# Shaping a minibinder against a NUDIX domain protein

A tryptophan on a target loop offers its broad aromatic ring to a helix and neighbouring loops of a 91-residue minibinder. The target is a NUDIX domain-containing protein from Actinomycetota.

Target sequence: MAEMETTWDGLPVARERPFACCVIVWREGEHGREFLVLHRLAPGGAGFEDDWAWTPPSGARQPGEKPETAAARELREETGLTLPFTLVPEGAPPGDVALYVAQAPADAEVVLDDEHDRFRWLPLEEAVGSCLPPEVGVGITNASAWLDARATAA

Starting binder: MSKEERAAERLREFILENPISLGQLLASRAYFPFVPRDLYEELRRIAKGEGDPREFLRLLIEFYEEYGEEYSGSSFRELRELFEIVEELER

Co-folded model of the target and the binder:
């Protein structure tokens, strides 16, 4: 039999890089930027807070799907949001994740899918620190640095 | 005990020490897009005290042979520890 090219739950994955996407969603809050992190429900359940519990919106790319199409789909599926987004060229670890950044309106309504049970809008340091192990939060760091660089380049 | 039996026992012990986070890791589609279903299911059975560590070892060896280079540069310690057991067995 051909070897499985799927996720743990049997979803087919693209055979060429990038294999996945991550969309760093932020909004302007009273005290600066706030970043969206999602709590993953399975297998640890609602009370689980250890490694891999909290991540930014993210998922695997399907066969034949362009990376930006995958990013839009995952964002919509996981959060209900449809937002314009921009590639962050630095990417995120592992090096096969396409990284995007998107600004949400302050009044954005997040509607989670079945795989997530809650979300938080957090300032940068708290958002990065909530994503464990630390590699999970690197996309947030890279997106924030990219946003800062754009803000000062004018 | 044979090398295989020792490796299987180390895997059982590691899984039981990390019964939830290893499952969360393998279920993280963005970071681990290529995970065979039977590998994940056997891990979950072992985490509940019901699985077969020798079968998990067999599946892990196949996973390592297929995706070891894909994930070998990863800083994810849990995956690194699983792969170290396979690598030691193969020495």
């Amino acid at each position: 039999m051909a070897e499985m090219e799927t996720t743990w739950d049997g979803l087919p994955v693209a055979r060429e890089r990038p294999f996945a996407c991550c969309v760093i969603v932020w909004r302007e809050g009273e005290h600066g930027r706030e970043f969206l992190v999602l709590h993953r429900l399975a297998p640890g359940g609602a009370g689980f807070e250890d490694d891999w519990a909290w991540t930014p919106p993210s998922g695997a790319r399907q066969p034949g799907e362009k990376p930006e199409t995958a990013a839009a789909r995952e964002l919509r599926e996981e959060t209900g949001l449809t937002l314009p987004f921009t590639l962050v060229p630095e990417g995120a670890p592992p090096g096969d994740v396409a990284l995007y950044v998107a600004q949400a309106p302050a009044d954005a309504e997040v509607v989670l899918d079945d795989e997530h049970d809650r979300f938080r809008w957090l300032p940068l340091e708290e958002a990065v620190g909530s994503c464990l192990p630390p590699e999970v939060g690197v996309g947030i760091t890279n997106a924030s640095a990219w946003l800062d660089a754009r803000a000062t380049a004018a | 005990m044979s090398k295989e039996e020792r490796a299987a026992e180390r895997l059982r012990e590691f899984i039981l020490e990390n019964p939830i986070s290893l499952g969360q890791l393998l279920a993280s589609r963005a970071y681990f897009p290529f995970v065979p279903r039977d590998l994940y299911e056997e891990l979950r059975r072992i985490a509940k005290g019901e699985g077969d560590p020798r079968e998990f070892l067999r599946l892990l060896i196949e996973f390592y042979e297929e995706y070891g280079e894909e994930y070998s540069g990863s800083s994810f310690r849990e995956l690194r520890e699983l792969f170290e057991i396979v690598e030691e067995l193969e020495r």

That tryptophan is W52. Each variant edits the baseline, meaning the best binder so far. All structures and outcomes are computed rather than measured, so they may be mistaken.

## The binder's second helix and the loop after it

Problem: What do the loop edits S28->H and A30->K do?

Solution: The variant is expected to be a much weaker binder. Originally, binder S28 hydrogen-bonds to target R40, and binder A30 lies against target S58 and G59. The variant cannot be placed reliably. Crowding or positive charge near R40 may be responsible, but neither edit is isolated.

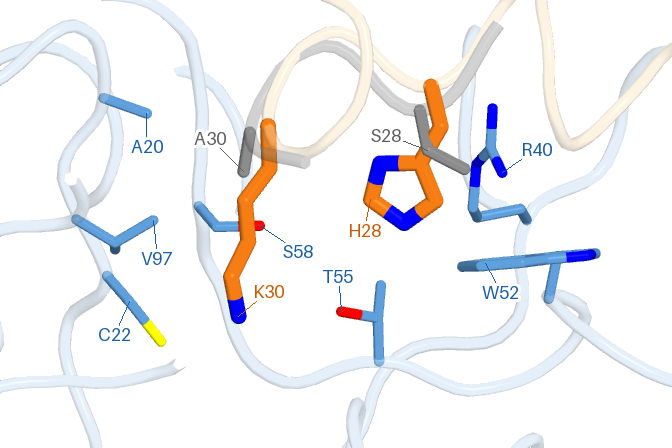
S28->H and A30->K near target R40, W52 and S58, with old side chains gray, new ones orange and target residues blue. Throughout, dashed lines are the polar contacts of just the one model drawn; the text counts only contacts that most of the models share.

Problem: How do I20->K and S28->D fare?

Solution: A much stronger binder is expected, and it becomes the baseline. Binder K20 keeps isoleucine's contact with target F48 and adds a hydrogen bond to the target G44 backbone. Binder D28 replaces serine's hydrogen bond to target R40 with a salt bridge. Either pairing could supply the gain.

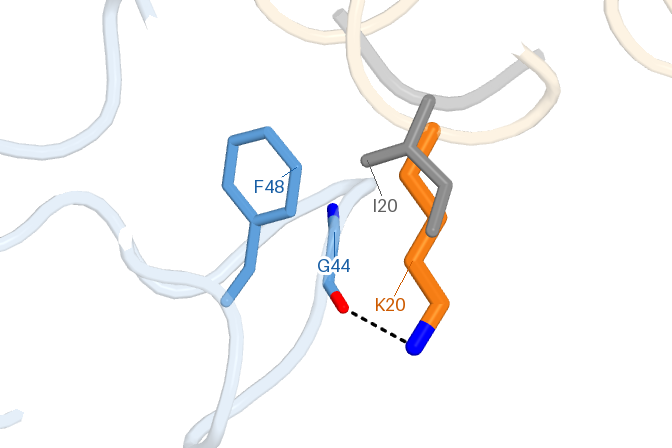
I20->K beside target G44 and F48.

Problem: What follows from Q24->S with L25->Q?

Solution: This pair is expected to make a stronger binder and is carried forward. Binder S24 touches target W52 but gives up glutamine's hydrogen bonds to target R40, G44 and W52, while position 25 stays against W52. Binder Y31 gains a hydrogen bond to the target E135 backbone. The local contacts do not explain the improvement.

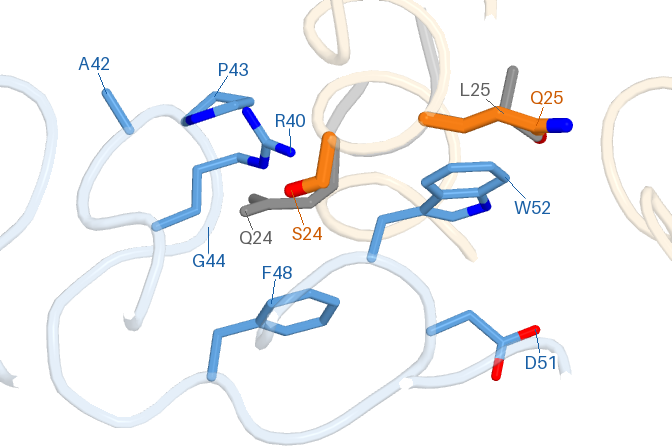
Q24->S and L25->Q among target R40, G44, F48 and W52.

Problem: What about Q25->T with V35->W?

Solution: Expect a much weaker binder. In the baseline, binder V35 rests on target W8 and forms backbone hydrogen bonds with target T6 and W8. The variant has no dependable pose. Tryptophan may disrupt that pairing, or branched threonine may unsettle the helix.

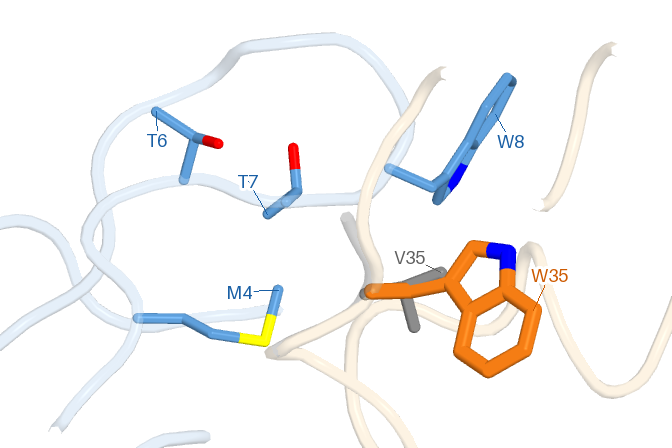
V35->W near target M4, T6, T7 and W8.

Problem: How does the helix take G23->R and Q25->R?

Solution: The prediction is a much weaker binder. Binder G23 originally grazes target P43, and binder Q25 leans on target W52. Long, positive side chains may fit poorly here, though the variant's placement is too uncertain to tell.

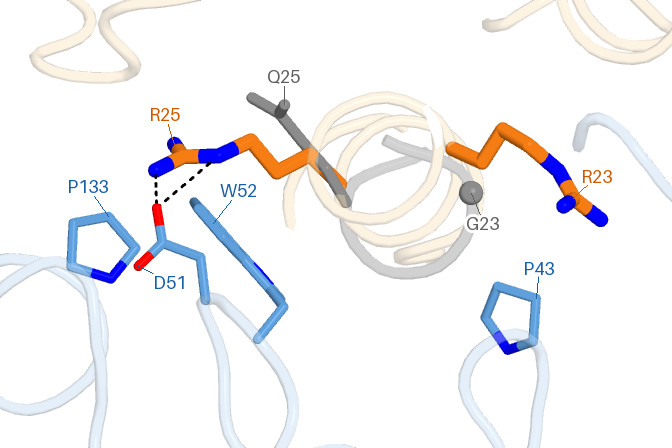
G23->R and Q25->R near target P43, D51 and W52.

Problem: What does Q25->L do alone?

Solution: Predicted binding is about the same, so the baseline stays. Leucine and glutamine both lie against target W52. Since restoring leucine costs little, Q24->S probably supplies the gain in the earlier pair.

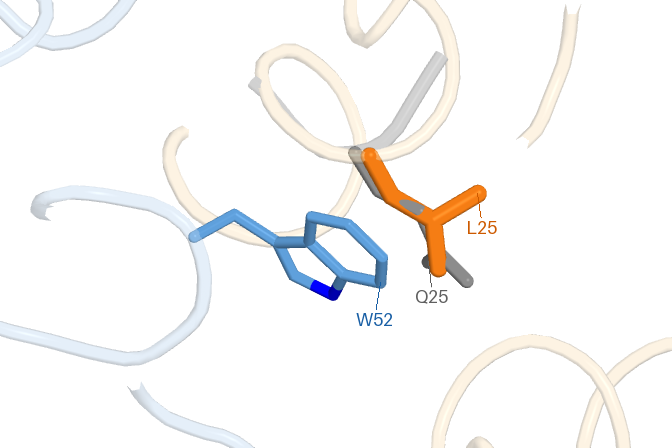
Q25->L beside target W52.

Problem: And if Q25->L comes with D38->E?

Solution: Again, a comparable binder is expected, and neither edit is kept. Binder L25 meets target W52, while position 38, in the third helix, makes no lasting target contact with either acidic side chain.

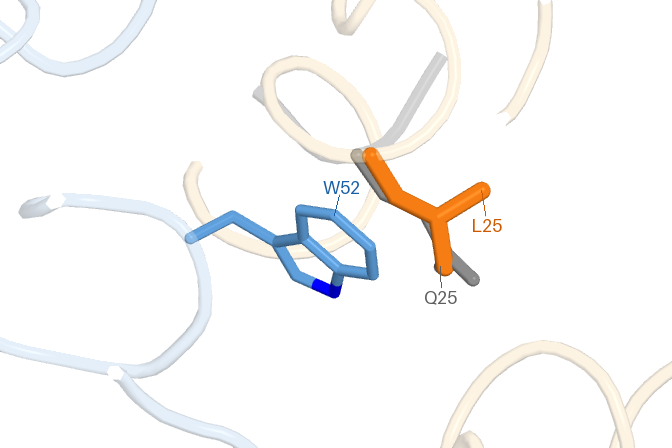
Q25->L with target W52.

Problem: What is the effect of V35->Q?

Solution: This edit is expected to give a much weaker binder. No reliable pose replaces the one in which binder V35 pairs with the target backbone and touches target W8. Together with the tryptophan variant, this suggests a need for a compact, nonpolar side chain that favors an extended backbone.

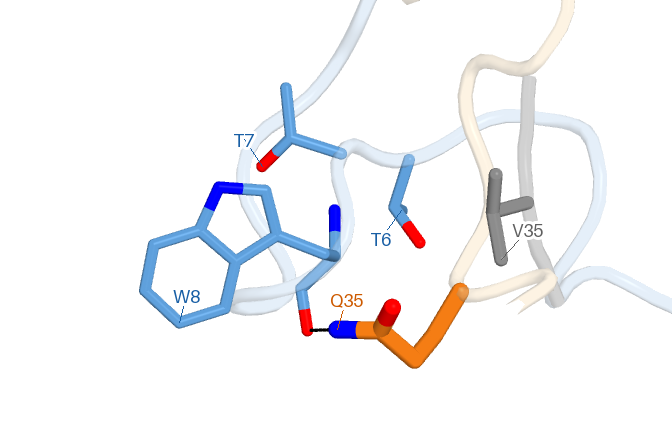
V35->Q near target T6, T7 and W8.

Problem: How does Q25->M compare?

Solution: The variant is expected to be a stronger binder and becomes the baseline. Binder M25 still contacts target W52, and binder E78 gains a hydrogen bond to W52 and contact with target D51. Flexible, nonpolar methionine may fit the ring better than polar glutamine or branched leucine.

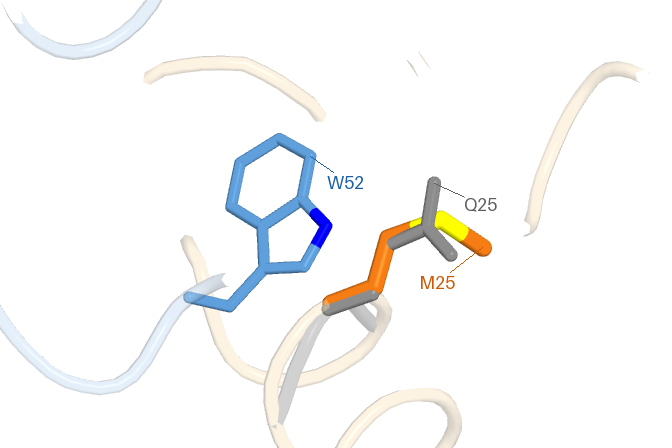
Q25->M beside target W52.

## Around the target's strands and adjoining loops

Problem: What does Y71->W do in the binder's fourth helix?

Solution: Little change in binding is predicted, and tyrosine stays. Binder Y71 rests against target P94 and G95, whereas tryptophan finds no consistent partner. Those contacts seem dispensable, or are offset as binder F63 meets target M4.

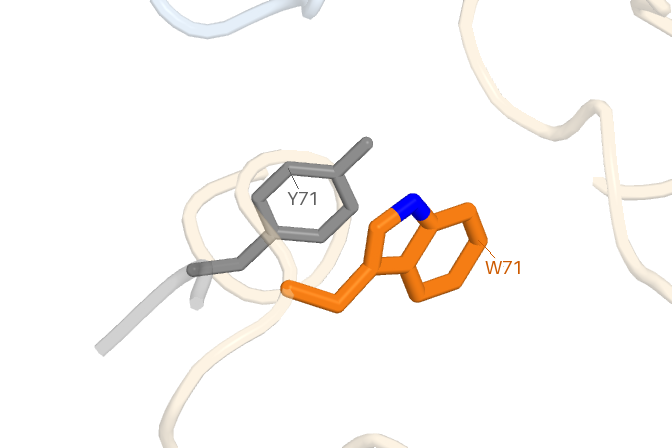
Y71->W, with the old binder laid onto the new pose and no target residue close enough to draw.

Problem: What happens with A30->F?

Solution: A much weaker binder is expected. Binder A30 only brushes target strand residues, including A20, C21, S58 and V97. Phenylalanine presses against these and reaches target C22, but binder R29, Y31 and F76 lose contacts with target L11, G95 and P94, respectively. The ring may wedge the surrounding interface apart.

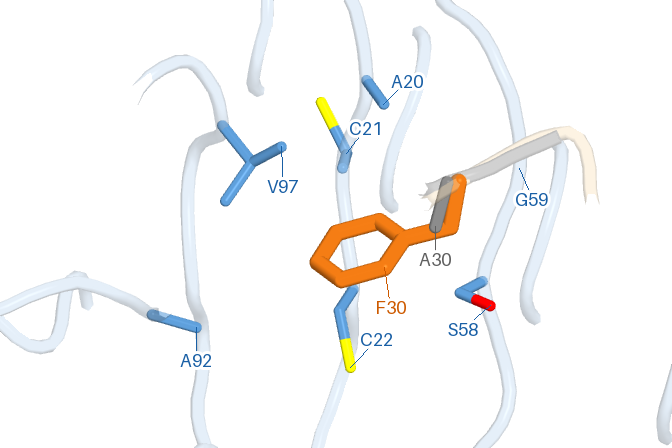
A30->F among target A20, C21, C22, S58 and V97.

Problem: How do A27->M and Y31->F fare together?

Solution: The variant is expected to bind about as well as the baseline, which stays. Binder M27 reaches target A42 and P43 but loses a backbone hydrogen bond to target W8. Lacking the hydroxyl, binder F31 trades its hydrogen bond to target E135 for packing against target P93, P94, E135 and V136. Gains and losses may cancel.

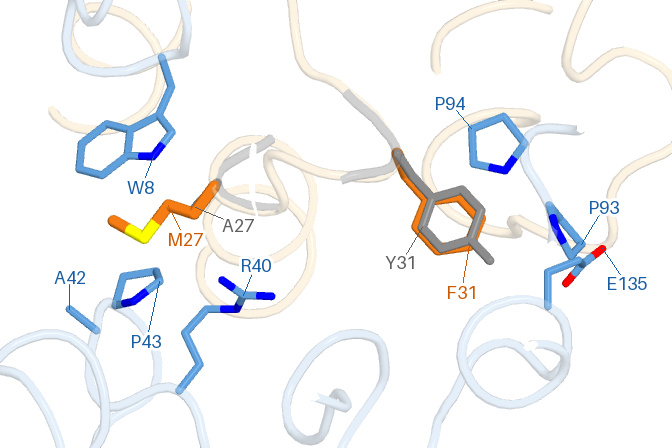
A27->M and Y31->F near target W8, A42, P43, P94 and E135.

## The target's N-terminal loop

Problem: What comes of Y40->W with L59->E?

Solution: The pair is expected to make a much weaker binder. Binder W40 keeps tyrosine's contact with target W8 and reaches target P43, which binder R44 stops touching. Binder position 59 has no persistent target contact either way. A charge there might destabilize the binder's fold, but the two effects cannot be separated.

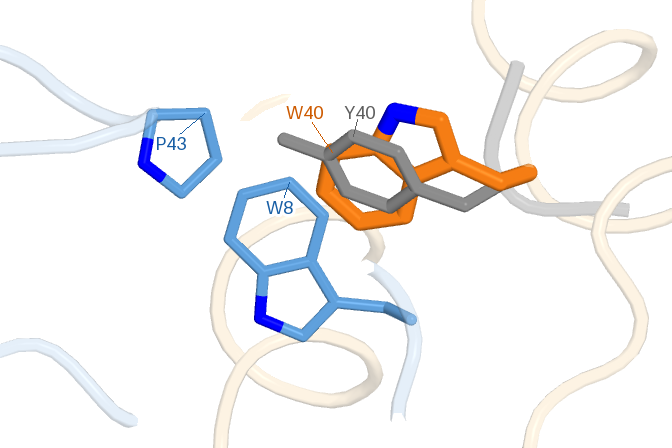
Y40->W beside target W8 and P43.

Problem: What does Y67->R change?

Solution: Expected binding stays about level, and the edit is not kept. Binder Y67 skims target M4, whereas arginine hydrogen-bonds to that residue's backbone and forms a salt bridge with target E5. These bonds may only repay the cost of shedding water.

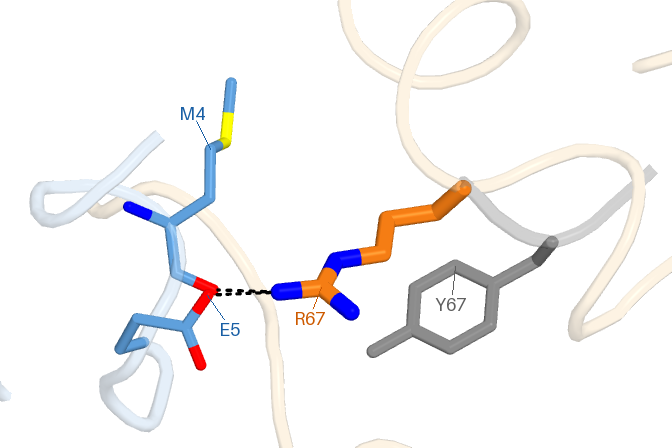
Y67->R near target M4 and E5, with the old binder laid onto the new pose.

## The flanks of target W52

Problem: How do M25->L and F76->L compare with the baseline?

Solution: Expect a much weaker binder. Both leucines touch target W52, but binder F76 also spans target P94, P133 and E135, which L76 does not. Losing that broad ring probably matters, although the earlier variants at position 25 suggest that removing methionine contributes too.

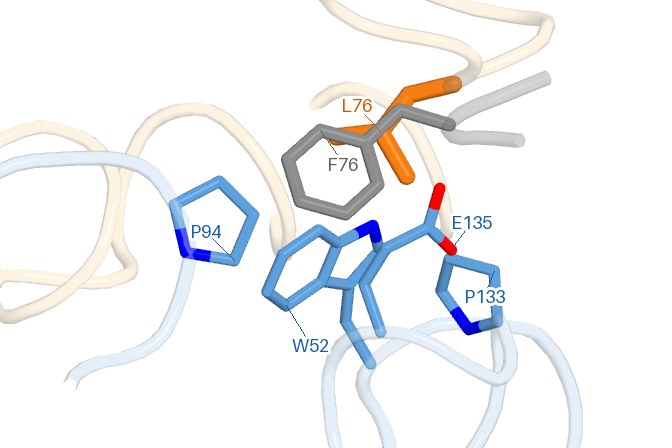
F76->L among target W52, P94, P133 and E135.

Problem: What follows from S21->W in the second helix?

Solution: This variant is expected to be a much weaker binder. Binder S21 lightly touches target F48, D51 and W52. Tryptophan settles against target F48 and D50, while binder K20 loses its hydrogen bond to target G44 and binder S24 leaves W52. The added bulk may displace the helix.

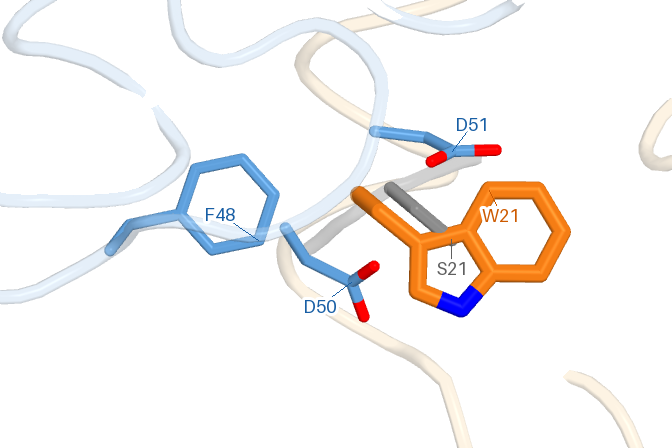
S21->W near target F48, D50 and D51.

Problem: What does the loop edit S75->Y do?

Solution: A similarly strong binder is expected, so serine stays. Binder S75 hydrogen-bonds to target E135, which tyrosine merely grazes. New hydrogen bonds from binder S21 and R37 to the backbone of target D51 and D9, respectively, may compensate.

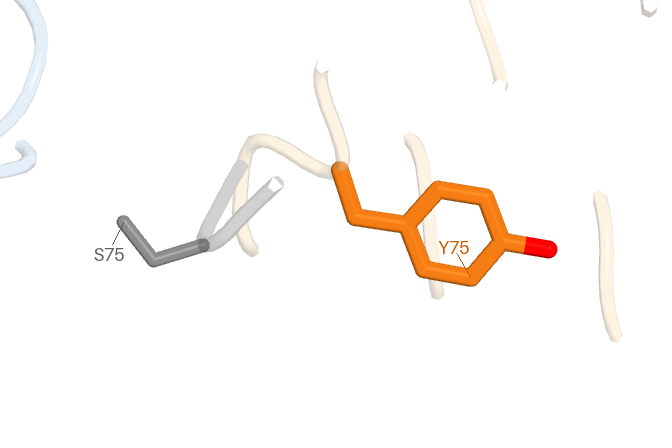
S75->Y, with the old binder laid onto the new pose and no target residue close enough to draw.

## The whole interface

The best design carries I20->K, Q24->S, L25->M and S28->D, and is expected to be a much stronger binder than the starting design.

Final binder: MSKEERAAERLREFILENPKSLGSMLADRAYFPFVPRDLYEELRRIAKGEGDPREFLRLLIEFYEEYGEEYSGSSFRELRELFEIVEELER

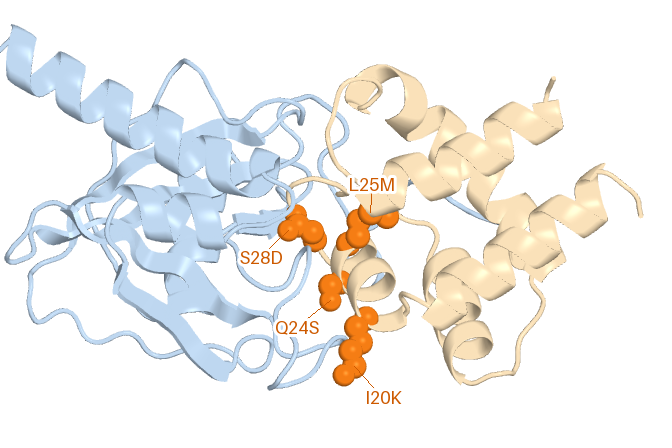
The final complex, with the target pale blue, the binder pale orange and side chains that differ from the start as orange spheres.

The predictions favor surrounding target W52 with a small serine at binder position 24, a flexible methionine at 25 and probably an aromatic ring at 76. They also favor, as a pair, an aspartate at 28 facing target R40 and a lysine at 20 lying along target F48 to reach the G44 backbone. At binder position 35, compact valine suits the backbone pairing beside target W8.

The tested edits at binder positions 38, 67, 71 and 75 make little predicted difference. The combinations G23->R with Q25->R, and Y40->W with L59->E, are strongly disfavored. So are large rings at 21 and 30, where added contacts come with losses nearby: the predictions favor keeping those side chains small.